# Substitutions in an antibody Fv against an anti-sigma factor antagonist

Our target is a bacterial anti-sigma factor antagonist: MQIQDRKVDDILVVQPLEKRIDASVATEFKGKMVDWINTGSTRIVLDLSNVDFIDSSGLGAIVSSLKTIGNNGDLVISGIKETVMSLFRLTRMNRVFQIFSSEQEAIQALSKR

Our starting Fv, with heavy (H:) and light (L:) chains each numbered sequentially: VH: QVQLVQSGAEVRKPGASVTVSCKTSGYTFTNSFIVWVRQAPGQGLEWMGVIHPKFGITYFAQKFKGRVTLTRDTSTSTVFMELSSLRSDDTAIYYCARLEIEYDSSGRLTVSEFWGQGTLVTVSS VL: DIVMTQSPLSLPVTPGEAASISCRSSQSLSDSDEESYLDWYLQKPGQSPQLLIYLASNRYTGVPHRFSGSGSGTEFTLKISRVEAEDVGVYYCMQKLGDPTFGQGTKVEIK

A model of the two together, with the target as the first chain:
Amino acid sequence: MQIQDRKVDDILVVQPLEKRIDASVATEFKGKMVDWINTGSTRIVLDLSNVDFIDSSGLGAIVSSLKTIGNNGDLVISGIKETVMSLFRLTRMNRVFQIFSSEQEAIQALSKR
Amino acid sequence: QVQLVQSGAEVRKPGASVTVSCKTSGYTFTNSFIVWVRQAPGQGLEWMGVIHPKFGITYFAQKFKGRVTLTRDTSTSTVFMELSSLRSDDTAIYYCARLEIEYDSSGRLTVSEFWGQGTLVTVSS
Amino acid sequence: DIVMTQSPLSLPVTPGEAASISCRSSQSLSDSDEESYLDWYLQKPGQSPQLLIYLASNRYTGVPHRFSGSGSGTEFTLKISRVEAEDVGVYYCMQKLGDPTFGQGTKVEIK
Repeated sequence: MQIQDRKVDDILVVQPLEKRIDASVATEFKGKMVDWINTGSTRIVLDLSNVDFIDSSGLGAIVSSLKTIGNNGDLVISGIKETVMSLFRLTRMNRVFQIFSSEQEAIQALSKR
Repeated sequence: QVQLVQSGAEVRKPGASVTVSCKTSGYTFTNSFIVWVRQAPGQGLEWMGVIHPKFGITYFAQKFKGRVTLTRDTSTSTVFMELSSLRSDDTAIYYCARLEIEYDSSGRLTVSEFWGQGTLVTVSS
Repeated sequence: DIVMTQSPLSLPVTPGEAASISCRSSQSLSDSDEESYLDWYLQKPGQSPQLLIYLASNRYTGVPHRFSGSGSGTEFTLKISRVEAEDVGVYYCMQKLGDPTFGQGTKVEIK
């Protein structure tokens, strides 16, 4: 699974390069998120701007990452495409996650905390 | 195949609490969302909230925030809805439903919903 | 909350006739993704609600083709091309764009 990551101050920006976050990559994606969180990167922007498709396994991996952070940090989402937003709306995950239209907005929001 | 079985009818006095259980079978408990909806006698449907059973992540309608609690026991594949500070207008049939959302081979969203049988909760003095 | 208004509230029909139920929302049920976040449910006498149509126009698995949904923005319609006796019950629209809310229901019954 191809993922780009970078730091802006103490904020980790994670950008999957895959078009799909499905069962074929969900375990690997979750593993990388857990590793980052466990090594101290607990303020995360998940940029989904390249992602066209997320299935129930992919959504589970994203929800699992939020659970792993718990009260010790923040996980916010940016760049969500319309097909993926539909999934989030139908599951109410758009009410659980803070969602921004761009990485820049997400980084600004986390920086003000 | 997918089955949601709710606990039996309850009678409570105003000011009390009630818990309704929703036991699920025939699917993976942890990969779905359980929604709660109620229906007062002779009235329409009212959405209350949702839980992701594996992680216990929840979201509630504003009307019910502070009075409704959703929890789960993953070992028994059961979700629990507790409503506190009961009033007479909380008399209703309470339903649980399983929500699944999948993409088909063409990339279109498909929806699956499976409903419990309902639980009557009566609040009377 | 987004208010859903159904009409008619009562709809007596003769078997074999067409039936039409409308649903109006207090604001558009579309967002940037062009989906219309409106579902239709049927509650038959003594039963739990069952999904008929999701996202305005998609028939749920096993729903007969005589049921169709249409509309966008604030105006939505459920049509039953030829009503059968098993179609009696209360029909609800529900929006999922915001916190879900239901219409008041339309009782369909045989004359």

Every structure and binding outcome here is a computed prediction, untested by experiment.

## D to E at L:33 and G to D at L:98

We begin with two light-chain substitutions, D to E at position 33 and G to D at position 98. Together they are predicted to improve binding.

In CDR-L1, L:D33 rests against target E82 and hydrogen bonds to S86, whereas the longer glutamate finds no stable partner. In CDR-L3, L:G98 hydrogen bonds to target R92 through its backbone. Aspartate keeps that bond and adds a salt bridge to R95. Nearby, H:Y59 gains a hydrogen bond to R95, and the L:L97 backbone gains one to R89.

An acid beside these target arginines is a plausible source of the gain, though we cannot separate the two substitutions. We carry both forward as the baseline.

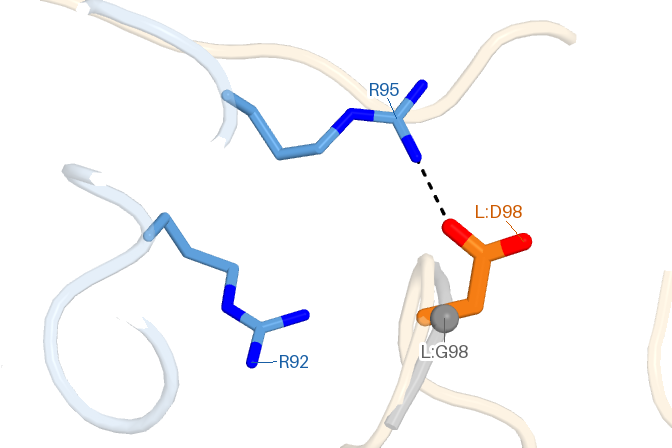
G to D at L:98 beside R92 and R95, with the old side chain in gray, the new one in orange and target residues in blue. Dashes in these pictures mark polar contacts in a single prediction; the text counts only contacts that most of the models share.

## D to Y at L:99

Now move one residue along CDR-L3 and change D to Y at position 99. This is predicted to be strongly deleterious.

L:D99 forms a salt bridge with target R95. Tyrosine removes the charge and puts a large ring in its place, and either could matter. The mutant has no reliable docked structure, so we cannot say where that ring goes. We keep the aspartate.

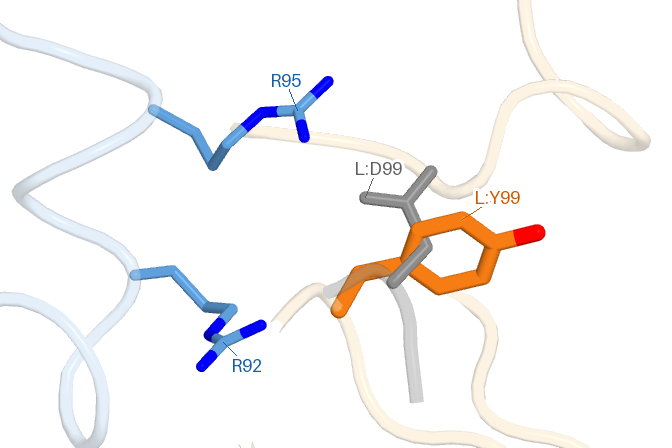
D to Y at L:99 near target R92 and R95, with the mutant overlaid on the baseline pose.

## V to Y at H:50

Over in CDR-H2, we change V to Y at position 50 and get a far poorer predicted binder.

H:V50 lies against target R92, as do H:W47 and L:P100. My inference is that valine fits the limited room around that arginine and tyrosine crowds it. Again, though, the complex cannot be placed with confidence, and the baseline stands.

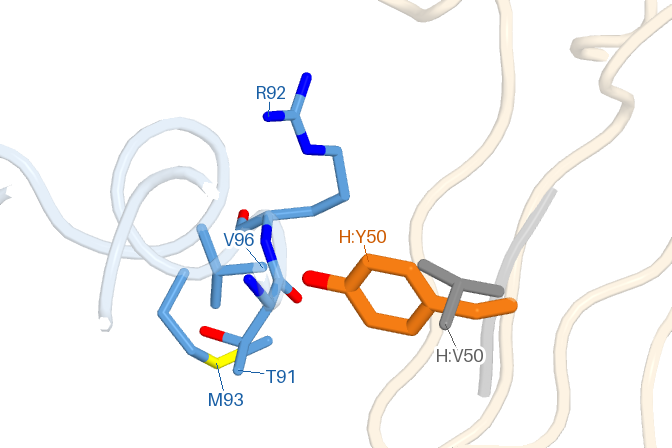
V to Y at H:50, superimposed on the baseline pose, with target T91, R92, M93 and V96.

## Y to L at H:103 and D to S at L:99

This mutant combines Y to L at heavy position 103 with D to S at light position 99. The pair is predicted to impair binding severely.

In the baseline, H:Y103 in CDR-H3 leans on target F53, and L:D99 pairs with R95. Leucine gives up the aromatic ring and its hydroxyl, while serine gives up the charge. With two changes and no trustworthy pose, this mutant alone cannot tell us which matters. We adopt neither.

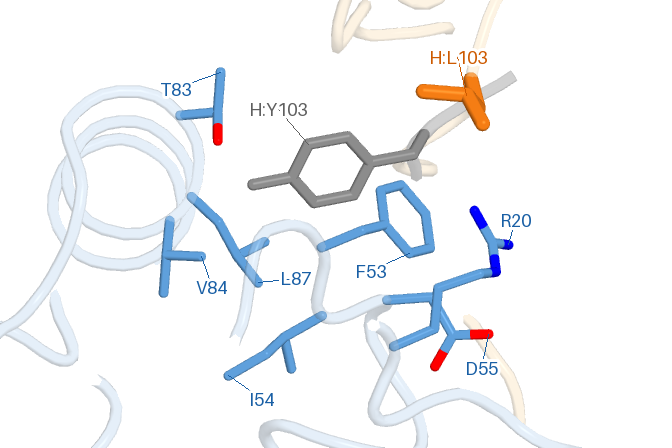
Y to L at H:103, shown with target residues including F53, I54, T83 and L87.

## N to K at H:31 and D to E at L:99

Here we change N to K at heavy position 31 and D to E at light position 99. The result is a poorer predicted binder.

H:31, in CDR-H1, only grazes target S56 with either side chain. At L:99, glutamate keeps the negative charge, yet the salt bridge to R95 disappears, leaving just a faint contact with R92. H:Y59 also loses its hydrogen bond to R95.

One extra methylene may put the carboxylate in the wrong place, although the lysine could share the blame. The baseline is unchanged.

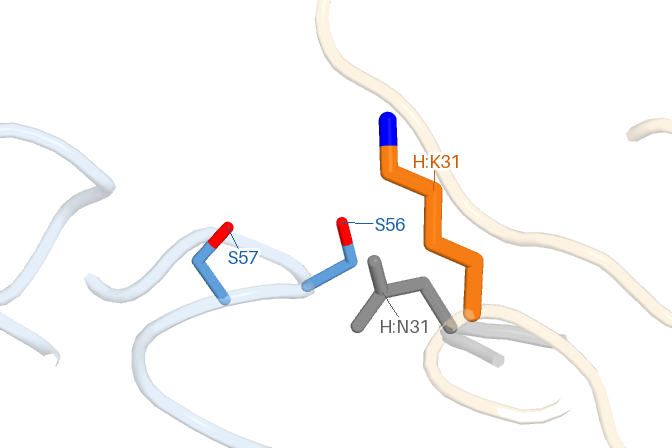
N to K at H:31, next to target S56 and S57.

## F to S at H:33 and F to L at H:55

Consider two heavy-chain phenylalanines, with F to S at position 33 and F to L at position 55. This combination is predicted to be deleterious.

H:F33 in CDR-H1 sits against target T91, and the small, polar serine makes no lasting contact. H:F55 in CDR-H2 touches G60 and hydrogen bonds to K67 through its backbone. Leucine instead lies along the helix at V63, S64 and K67.

Since leucine still finds a surface to cover, I suspect the lost packing at H:33, but that substitution is not tested alone. Both phenylalanines stay for now.

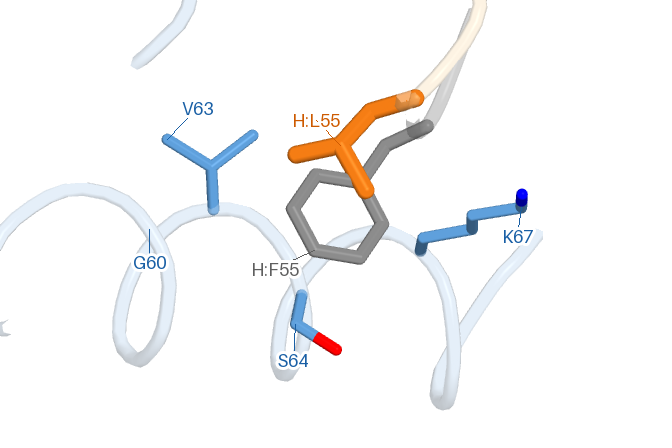
F to L at H:55, alongside target G60, V63, S64 and K67.

## F to I at H:33 and S to D at L:32

Next comes F to I at heavy position 33, together with S to D at light position 32. The pair is predicted to be roughly neutral.

Isoleucine preserves the contact with target T91, which suggests that nonpolar bulk matters more here than a ring. L:S32 hydrogen bonds to E82, while aspartate, carrying the same charge as E82, loses the contact. Around them, H:H52 picks up M93, H:L109 picks up L90, and L:D31 trades packing on R89 for packing on E82. Gains and losses may cancel, and we stay with the baseline.

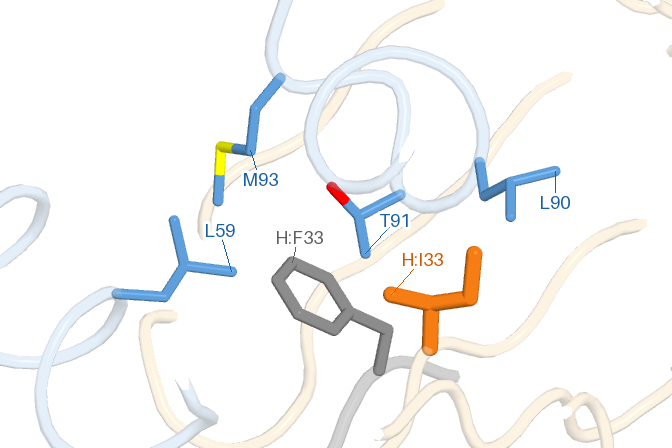
F to I at H:33, with target L59, L90, T91 and M93.

## I to T at H:101

In CDR-H3, we change I to T at position 101. Predicted binding is essentially unchanged.

Both side chains lie against target L87 and L90. Threonine is smaller and more polar, but it is branched like isoleucine and has a methyl group, apparently enough for these leucines. We retain isoleucine.

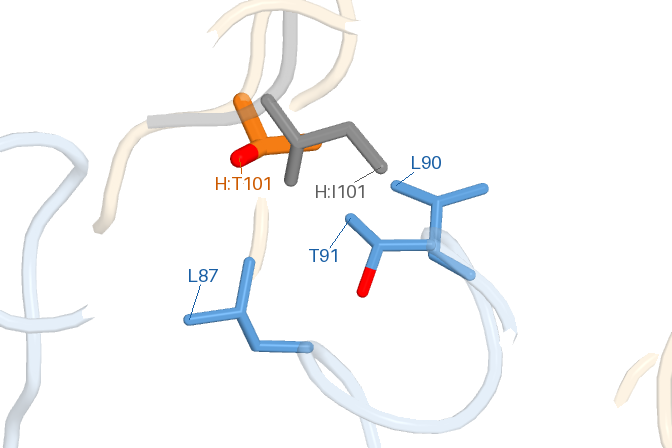
I to T at H:101, facing target L87, L90 and T91.

## L to W at L:97

Back in CDR-L3, we change L to W at position 97, and this mutant is a better predicted binder.

Leucine and tryptophan both rest on target R89 and hydrogen bond to it through the backbone. Meanwhile, L:D31 loses its packing and salt bridge with R89, and both it and L:E33 settle against E82.

Why would that trade help? An indole offers an arginine a broad, electron-rich face, which may outweigh the lost salt bridge, though the contacts alone do not establish this. L:W97 joins the baseline.

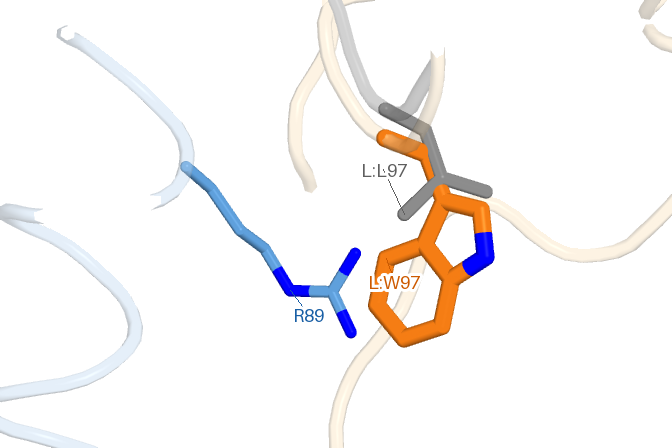
L to W at L:97, beside target R89.

## D to S at L:99

Now take D to S at light position 99 by itself. It is predicted to impair binding sharply.

The salt bridge to target R95 goes, and serine merely brushes R92. The losses spread: H:E102 no longer hydrogen bonds to S56, nor H:Y103 to the T83 backbone, and L:Y37 comes off L90.

Serine is small, so added bulk cannot explain every setback here. The aspartate may help position the whole Fv, and we keep it. Notice also that this substitution could account for the earlier result with H:L103, leaving that leucine's effect unknown.

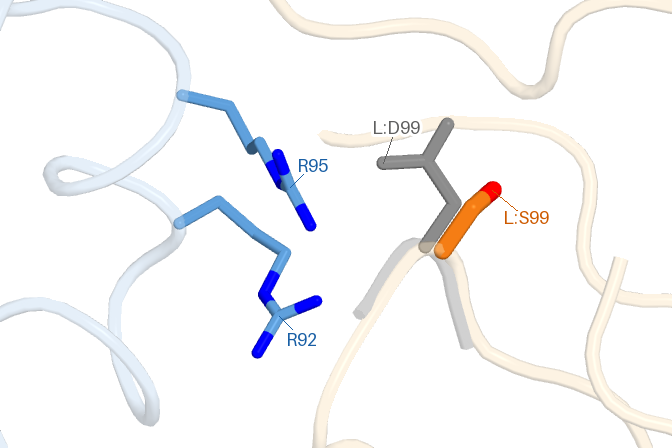
D to S at L:99, with target R92 and R95.

## T to I at H:58 and D to M at L:99

We pair T to I at heavy position 58 with D to M at light position 99. This is a much poorer predicted binder.

H:T58 in CDR-H2 has only a glancing contact with target V96, and isoleucine has no consistent one. Methionine at L:99 lies against R92 instead of pairing with R95, and the Fv shifts on the target. H:W47 and H:V50 leave R92 and H:F33 leaves M93, while H:L109 and H:V111 gain contacts with L87 and L90, respectively.

The new packing does not seem to compensate. That fits the other L:99 mutants, although H:I58 may contribute. Neither substitution is kept.

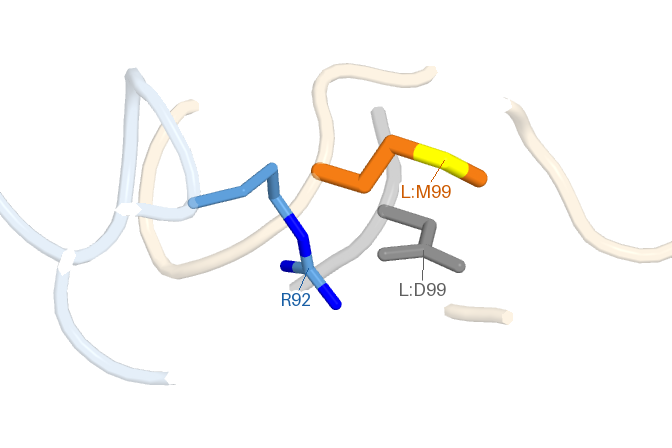
D to M at L:99 near target R92, with the baseline binder overlaid on the mutant pose.

## K to S at L:96

Also in CDR-L3, we change K to S at position 96. The substitution is predicted to be about neutral.

L:K96 packs against target L90 and hydrogen bonds to R92 through its backbone, while serine only skims R89 and R92. The hydrogen bonds from H:E102 to S56 and from L:S32 to E82 also go, as does the L:Y37 contact with L90. These losses would suggest a penalty, so the contacts do not explain the outcome. Lysine remains in the baseline.

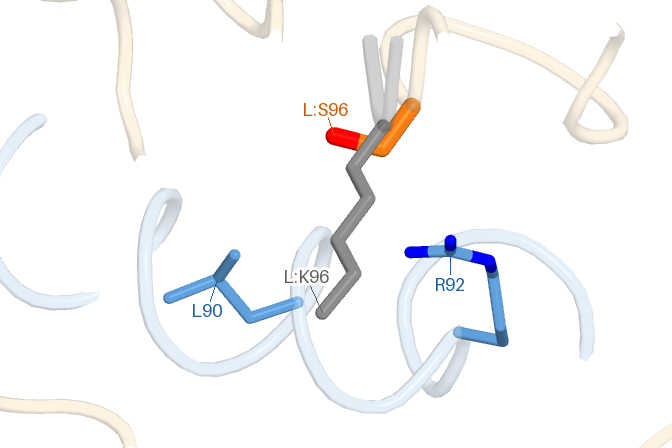
K to S at L:96, with target L90 and R92.

## F to V at H:55

We return to CDR-H2 with F to V at position 55. This is predicted to be beneficial.

In the current baseline, H:F55 covers target G60, V63, S64 and K67. Valine lets go of G60 and keeps the rest, so a compact side chain may simply sit more comfortably on this helix. The earlier leucine reaches the same residues as valine, which adds to my suspicion of H:S33 in that pair. We carry H:V55 forward.

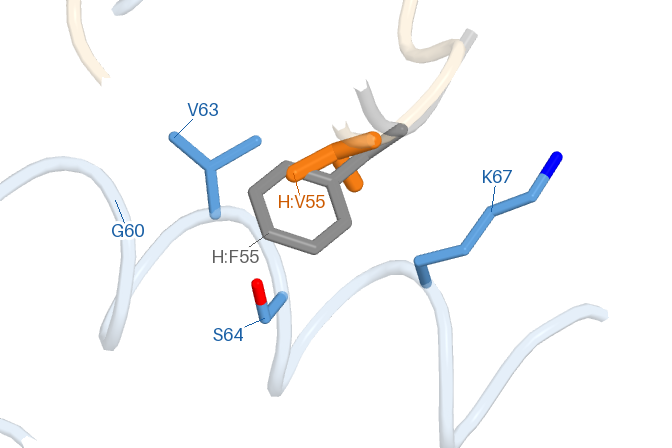
F to V at H:55, against target G60, V63, S64 and K67.

## Y to R at H:103

In CDR-H3, we change Y to R at position 103, which is predicted to improve binding.

H:Y103 packs against target F53 and I54 and hydrogen bonds to the T83 backbone. Arginine keeps the F53 contact and the T83 bond, and replaces the packing on I54 with a hydrogen bond to its backbone. The likely advantage is a long, flexible side chain whose tip can donate to several carbonyls at once. H:R103 enters the baseline.

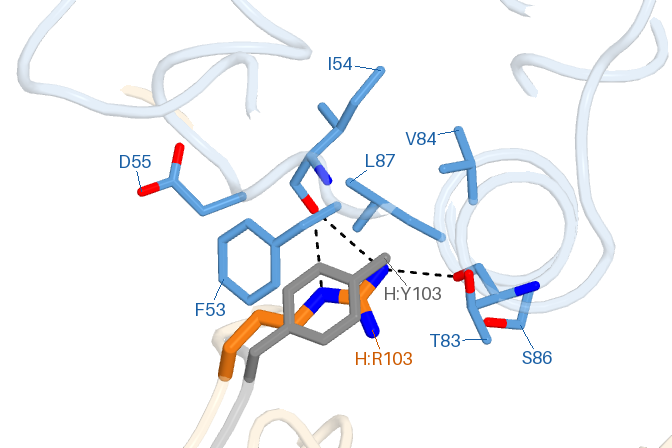
Y to R at H:103, among target residues including F53, I54 and T83.

## The resulting design and what the target wants

The best design overall carries L:E33, L:W97, L:D98, H:V55 and H:R103. It is a far better predicted binder than the starting Fv, with a confidently modelled interface.

Its sequences are: VH: QVQLVQSGAEVRKPGASVTVSCKTSGYTFTNSFIVWVRQAPGQGLEWMGVIHPKVGITYFAQKFKGRVTLTRDTSTSTVFMELSSLRSDDTAIYYCARLEIERDSSGRLTVSEFWGQGTLVTVSS VL: DIVMTQSPLSLPVTPGEAASISCRSSQSLSDSEEESYLDWYLQKPGQSPQLLIYLASNRYTGVPHRFSGSGSGTEFTLKISRVEAEDVGVYYCMQKWDDPTFGQGTKVEIK

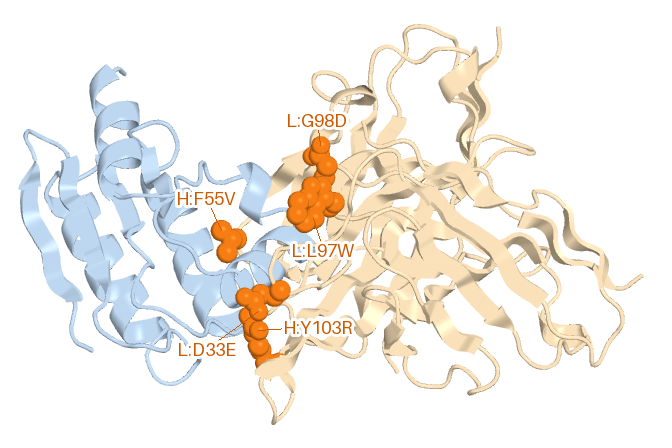
The whole final complex, with the target in pale blue, the binder in pale orange and side chains that differ from the start as orange spheres.

So what do the predictions favor? Start with the target's arginines. R89 suits a broad aromatic at L:97. R92 takes backbone hydrogen bonds from CDR-L3 and close packing from H:W47, H:V50 and L:P100. R95 suits short acids, with aspartate at L:98 and L:99. Every mutant that replaces L:D99 is predicted to bind less well, although its salt bridge is not evident in the final model, so its role may go beyond that pairing.

On the target's helices, the predictions favor nonpolar bulk at H:33 against T91 and a compact valine at H:55 along V63, S64 and K67. At the F53 and I54 loop, they favor arginine at H:103, donating hydrogen bonds to the target backbone. There is some latitude at H:101 and L:96.

They argue against replacing L:D99, against a large ring at H:50 and, more tentatively, against a small polar residue at H:33.